Student: The target is a bacterial DUF5667 domain-containing protein: MKKLLLLISFLALASSVRAEYVLPYPSFMPGNKLYRVTRIVDKLKNYWYFGSIAQAKYHLGLSDKYLVEAKTLFEYKQYLLAVDALGRSDDEFRKVPRNPAAAEKHIEVLTQLLSIVPDAFTWTPEKSEATRLPLKDLLEASIRLRQL

The starting design is a 94-residue minibinder: SMKERRDLLKELKKIIDEEPMPEEMREKYNKMYDLLKKQVDLKEKGEPTEEGVKKFADELDRLFDEVNKMASEEEYSKMFKKDEKPMIEILERL

In silico complex, binder last:
């Protein structure tokens, strides 16, 4: 009994030390002309991802990239741009077949963001009505998307 | 379409040539351009192999990561100024 419990505990610890899903480095942000380079390269890459497996890899790569972009923008309190990037990550992730490793890593990042963002952000442009961004609700919806 | 691919390559090369950047970063972007151009040329002449496509994608991703590492700290410090109007203008251009 005790030896079996120790073995089970060791196997659980070993399980937690698995290879981690790796997210890309942050890239240039929107508005920099070098961001346009990133978009052109990604568009051209799409022409070479033939079939369902390669298309899944392409869209997952975009989802990862946009998630890291959103994370950076949230951390710098650029909430309007952050929500836009998060939406793009979500849109790409919906195109990806089930991938538990990627989903787990995305949820880890989104959960960390929940701890640092306010419940909502109100942006008031000079010539239009205020826009309310329900930051925690949007992050929670993004987490739920990855849990399916 | 091949015309769209050629137009995108032309725009890419123009940006790489004209925008100020460190010489090492420009060299990596030019390698990306060369890889993309070769793949467009191969498509025009026939179908690429599965192994060739994988090698192309892996090398392109590696070059992206290298450029992003070079850019990240300096670009972020320039980008996040106090005035939100530049960020809105950036969003509208997308």

What is the site like?

Tutor: One helical stretch of the target offers hydrophobic V37, I40, V41, L44 and W48, flanked by charged R36, D42 and K45. The site also takes in the loop from Y25 to N32 and a patch from T72 to L81. All structures and binding effects here come from computation, not measurement.

Student: The first trial is E19→K + K43→R + L60→M. Binder E19 forms a salt bridge with target K33, binder K43 grazes target W48 and F50, and L60 rests on target V41 and K45. What happens?

Tutor: The set is expected to reduce affinity, so the start remains the incumbent, our best design so far. No reliable pose emerges, leaving repulsion between the new lysine and target K33 only a guess.

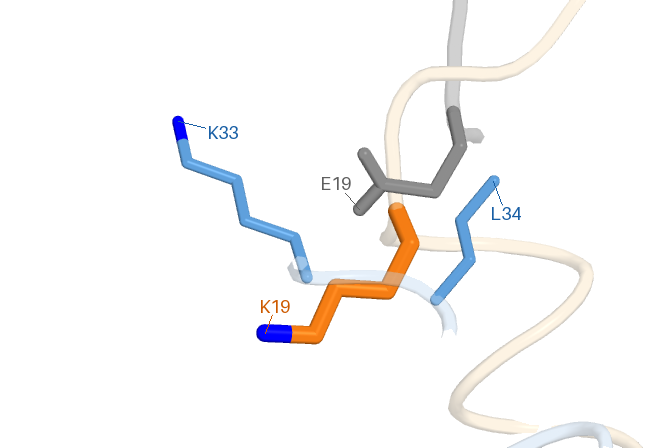
E19→K beside target K33 and L34, with the old side chain gray, the new one orange and target residues blue. Dashes in these pictures mark polar contacts in a single prediction; some don't hold up in repeat predictions, and the text doesn't count them.

Student: What about S77→D + M87→Q + I90→F? S77 has no steady partner, while M87 touches target L81 and I90 target G31.

Tutor: This is superior by the score and becomes the incumbent. D77 hydrogen-bonds to target Y76, Q87 to the backbone of target Y79 and L80, and F90 meets target L81. Satisfying those polar groups probably helps, though no replacement is isolated.

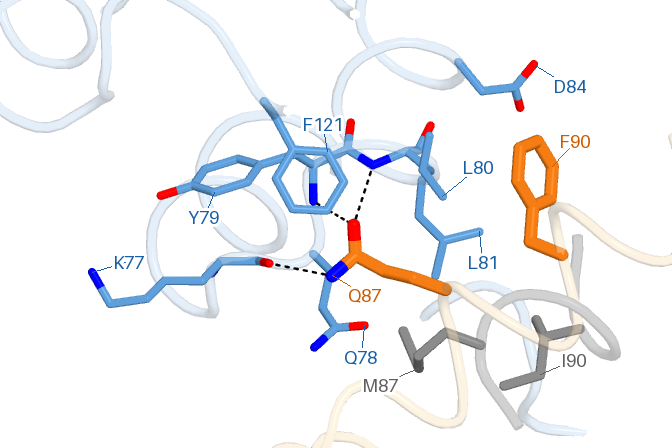
M87→Q + I90→F with target Q78, Y79, L80 and L81.

Student: And D61→S + F80→A? D61 pairs with target K45, and F80 lies against target M29, L73, Y76 and Q78.

Tutor: That is computed to be strongly unfavorable. The salt bridge disappears, A80 only grazes target Y76, and the pose shifts. Losing a charge pair and a large hydrophobic anchor together plausibly unseats the binder.

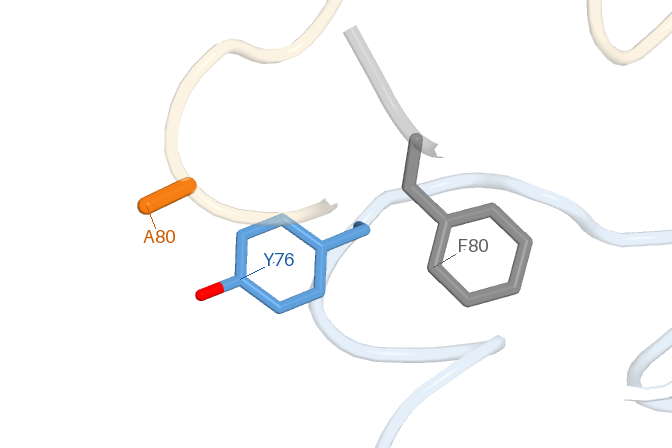
F80→A near target Y76, with the old binder overlaid on the new pose.

Student: How does I15→L + Y76→K + M79→V fare? I15 touches target R36 and V37. Binder Y76 bonds to the target's S27 backbone and contacts its M29, T72 and Y76, while M79 covers its M29, G31 and N32.

Tutor: It is inferior by the score. L15 keeps its partners, but K76 and V79 hold none steadily, suggesting that the cost lies along the target's loop.

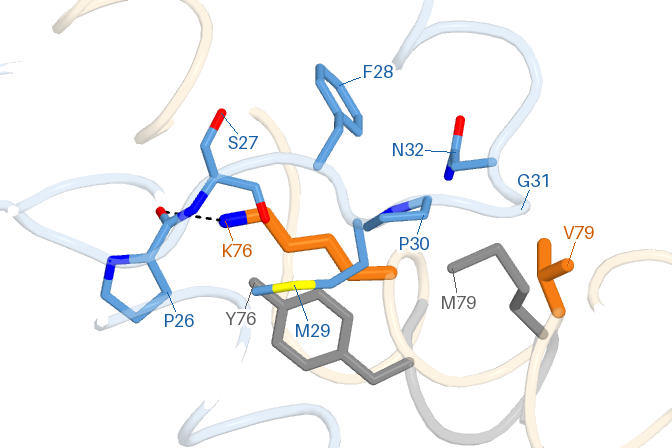
Y76→K + M79→V beside target residues P26 through N32.

Student: Take V40→T + L91→A, where V40 touches target W48 and L91 target L80.

Tutor: Predicted affinity is about unchanged, and the incumbent stays. T40 skims W48 and A91 still reaches L80, although binder Q87 loses hold of L80. Neither original side chain seems essential.

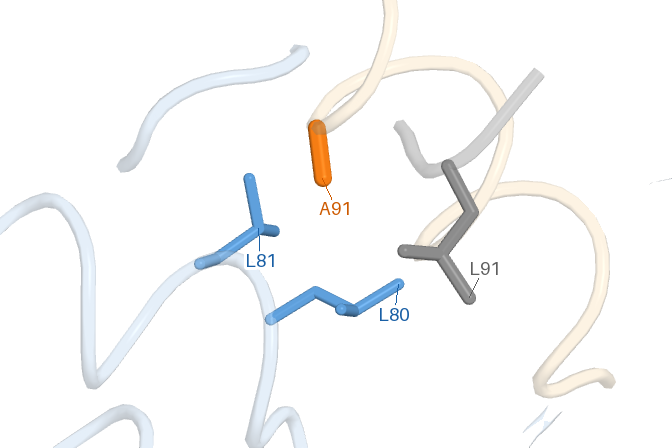
L91→A near target L80 and L81, with the old binder overlaid on the new pose.

Student: What of E4→Y + R5→V + E47→R? E4 hydrogen-bonds to target Y47, R5 lies on target L44 and Y47, and E47 brushes target F50.

Tutor: These are expected to enhance affinity and are carried forward. V5 keeps both partners, Y4 grazes target K43 and Y47, and R47 has no steady contact. Binder K43 gains a hydrogen bond to the target's Y47 backbone, but the contacts offer little further explanation.

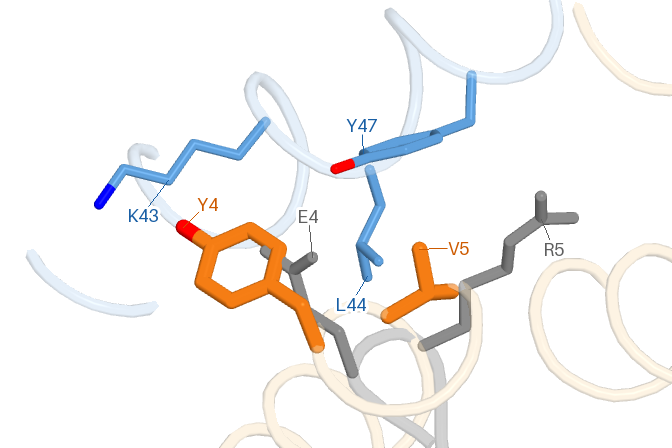
R5→V + E4→Y with target K43, L44 and Y47.

Student: And M32→F + F56→L? M32 sits on target V41, and F56 on target W48.

Tutor: By the score, this is far inferior. F32 still meets V41, L56 scarcely reaches W48, and binder L12 and L60 lose target V41 and K45, respectively. A rigid ring at 32 may disturb its neighbors, or leucine may cover the tryptophan poorly.

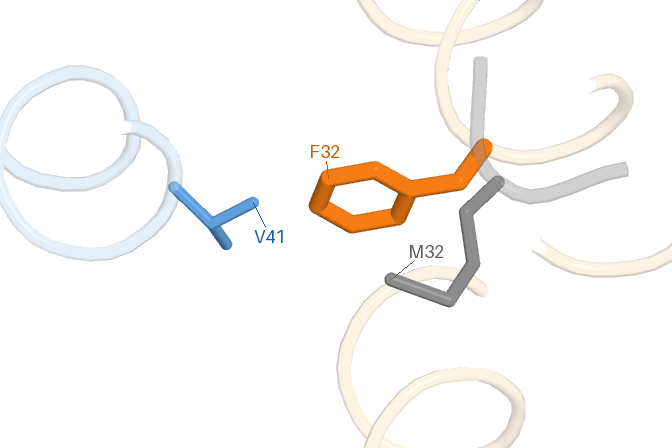
M32→F beside target V41.

Student: Consider E11→T + V67→S. E11 forms a salt bridge with target R36 and touches target I40, while V67 contacts target F28.

Tutor: The pair is computed to be roughly neutral and is not kept. T11 retains only I40, S67 loses F28, and binder M21 picks up target L34. The salt bridge may be worth little, as often happens when water competes.

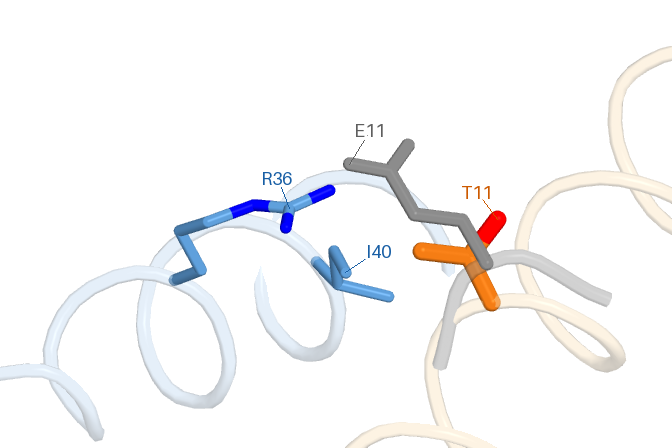
E11→T with target R36 and I40.

Student: How about Q39→M + Q87→K + I88→W? Q39 touches target W48, Q87 bonds to target Q78, Y79 and L80, and I88 meets target W123.

Tutor: It is about level by the score, so the incumbent stands. M39 keeps W48, K87 has just a backbone hydrogen bond to Q78, and W88 spans L80 and W123. The added packing may offset the lost hydrogen bonds.

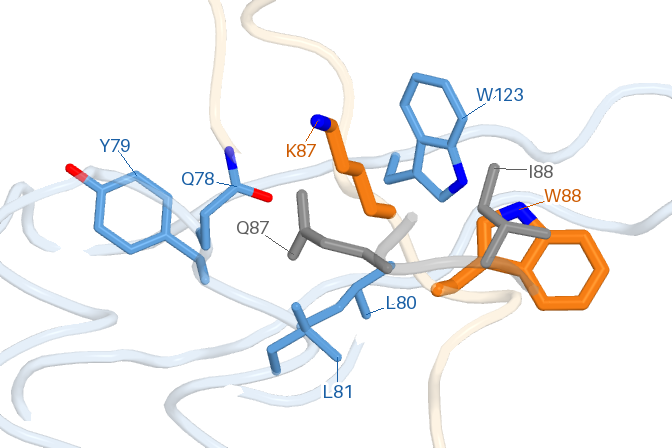
Q87→K + I88→W with target Q78, L80 and W123.

Student: What happens with F64→S + F90→Y? F64 lies on target T38 and V41, and F90 on target L81.

Tutor: Little change in affinity is expected, and neither is adopted. S64 only skims V41, and Y90 has no steady partner. Apparently neither phenylalanine contributes much.

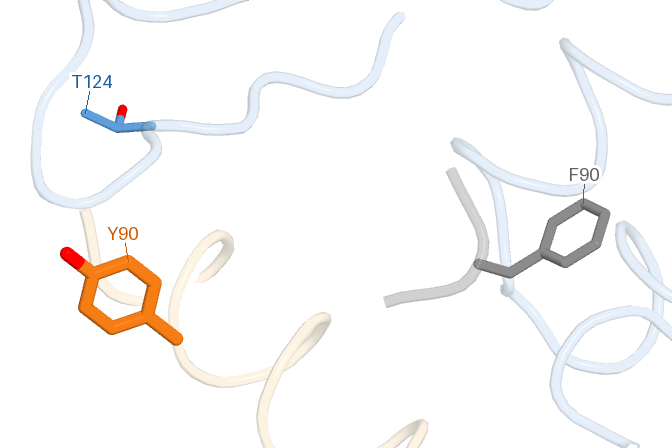
F90→Y and target T124, with the old binder overlaid on the new pose.

Student: And L9→V + M25→R? L9 grazes target L44, and M25 rests on target F28.

Tutor: This pair is computed to be unfavorable. V9 packs against L44 and R25 still meets F28, so the contacts do not explain it. Placing a charge beside a hydrophobic ring may cost arginine some of its hydration.

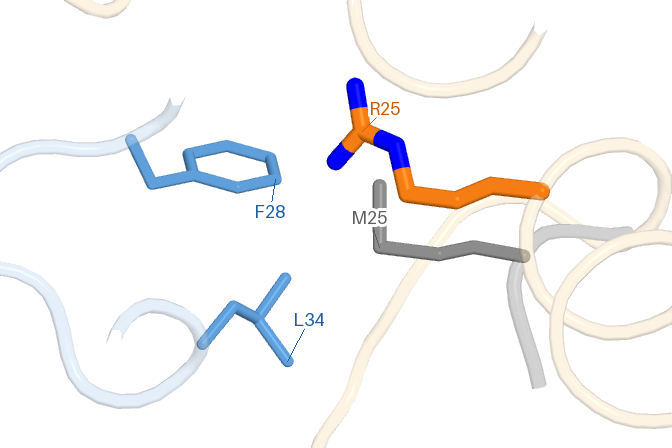
M25→R near target F28 and L34.

Student: What about F64→E + F90→I? Again, F64 starts on target T38 and V41, and F90 on target L81.

Tutor: This is computed to be favorable and becomes the incumbent. E64 forms salt bridges with target K45 and K65, despite lying near target D42, while I90 touches target P30, G31 and L81. Serine and tyrosine find no new partners at these positions, so charge pairing, a closer fit to the loop, or both may explain the difference.

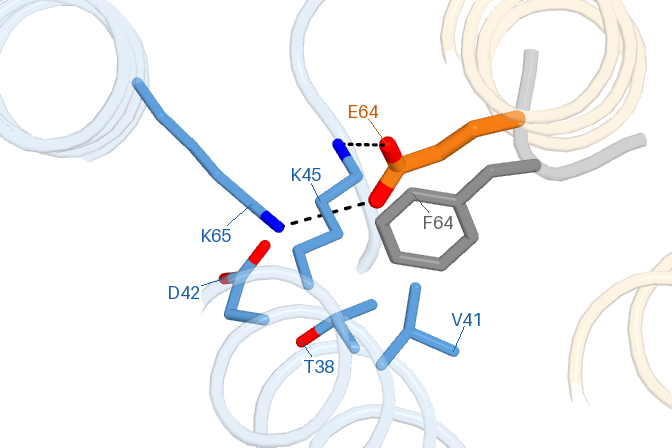
F64→E among target T38, V41, D42, K45 and K65.

Student: Then V5→R + E44→Y? V5 now touches only target Y47, and E44 has no steady partner.

Tutor: The pair is expected to enhance affinity, and both are kept. R5 reaches target L44 as well as Y47, while Y44 makes no steady contact. Binder L8, L12 and L36 gain packing, though binder V40 and K43 lose contacts. Arginine's long stem may seat the helix better, so the earlier gain need not have come from valine.

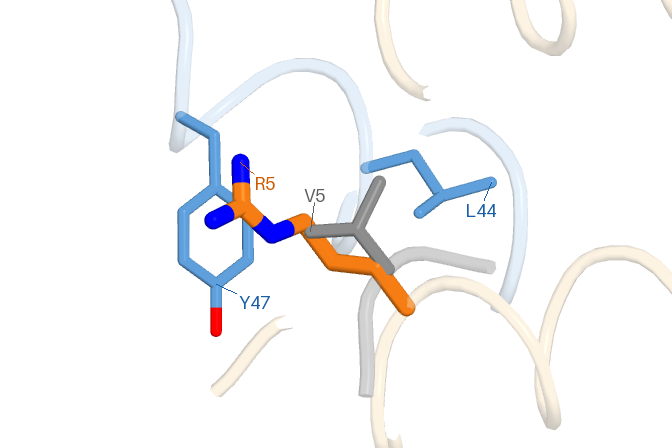
V5→R with target L44 and Y47.

Student: How does F80→V + Q87→V compare? F80 contacts target M29, L73, Y76 and Q78, and Q87 bonds to the target backbone from Y79 to L81.

Tutor: By the score it is inferior. V80 keeps only Q78, and V87 touches target L80 and W123 without those hydrogen bonds. Valine seems too small for one role and lacks the amide for the other.

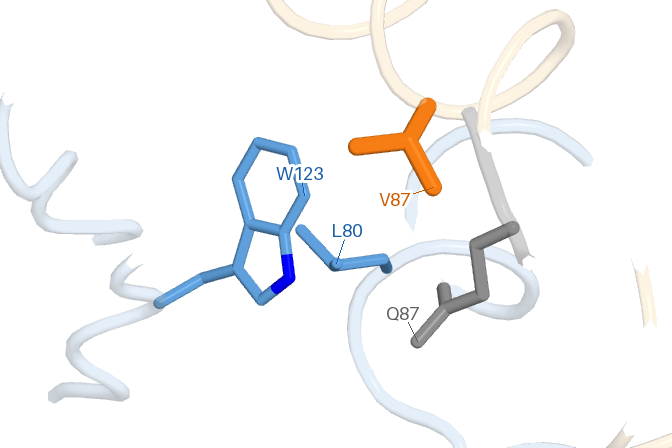
Q87→V near target L80 and W123, with the old binder overlaid on the new pose.

Student: And K69→E + M79→V + Q87→M? K69 touches target Y25, M79 covers target M29, G31 and N32, and Q87 has those same backbone bonds.

Tutor: Together they are expected to reduce affinity. E69 keeps Y25, V79 loses M29, and M87 lies on target L80 and W123 with no hydrogen bonds. Shorter reach at 79 and the missing amide at 87 are both plausible causes.

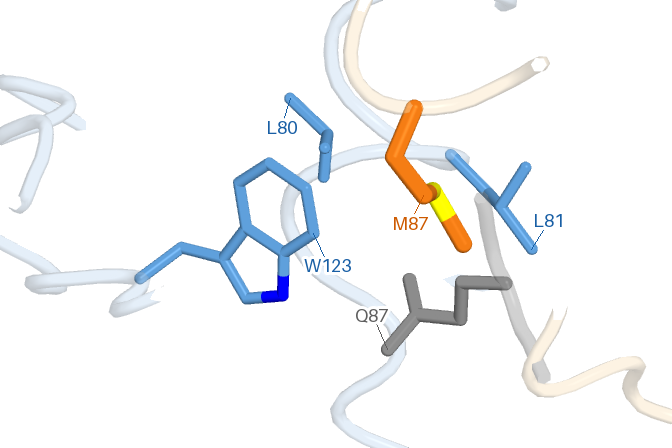
Q87→M near target L80, L81 and W123, with the old binder overlaid on the new pose.

Student: What of R5→G + D61→V? R5 lies along target L44 and Y47, and D61 pairs with target K45.

Tutor: That is computed to be unfavorable. G5 hardly reaches either partner and V61 has none, although binder E64 picks up K45. Lost packing and the lost D61 bridge may both matter, and glycine and valine also tend to weaken helices.

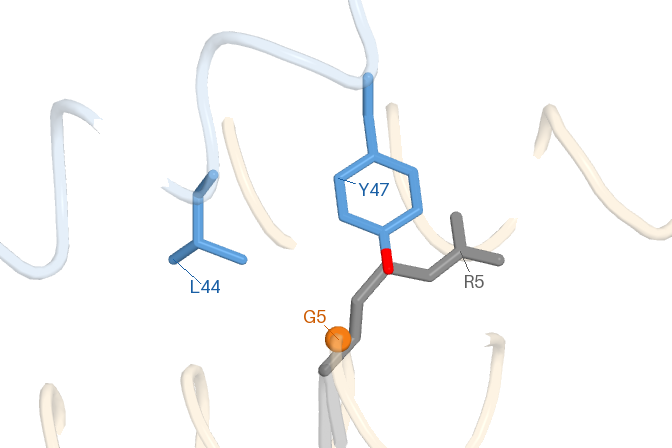
R5→G beside target L44 and Y47.

Student: Which design is best overall?

Tutor: The incumbent formed by V5→R + E44→Y, which is far superior to the start by the score. Its net replacements are E4→Y + E44→Y + E47→R + F64→E + S77→D + M87→Q, and its predicted interface is confident. Its sequence is: SMKYRRDLLKELKKIIDEEPMPEEMREKYNKMYDLLKKQVDLKYKGRPTEEGVKKFADELDRLEDEVNKMASEEEYDKMFKKDEKPQIEILERL

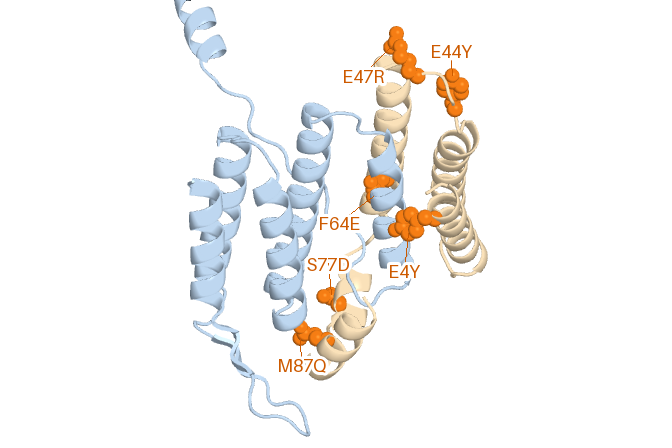
The final complex, with the target pale blue, the binder pale orange and side chains that differ from the start as orange spheres.

Student: So what does this target want from a binder?

Tutor: Because the replacements come in groups, individual roles are inferences. Along the target's hydrophobic helix, the predictions favor a long side chain at binder position 5 and keeping M32 with F56. They also favor acidic residues at binder 61 and 64, facing target K45 and K65.

Around target M29 and Y76, they favor the binder's aromatic Y76 and F80, flexible M79 and hydrogen-bonding D77. Binder Q87 supplies an amide for the target backbone from Y79 to L81, and I90 fits against target P30 and G31.

Binder positions 11, 40, 67 and 91 appear tolerant. The predictions disfavor sets that shrink binder 56, 79 or 80, remove the acid at 61, make 87 nonpolar, or put positive charge at 19, 25 or 76.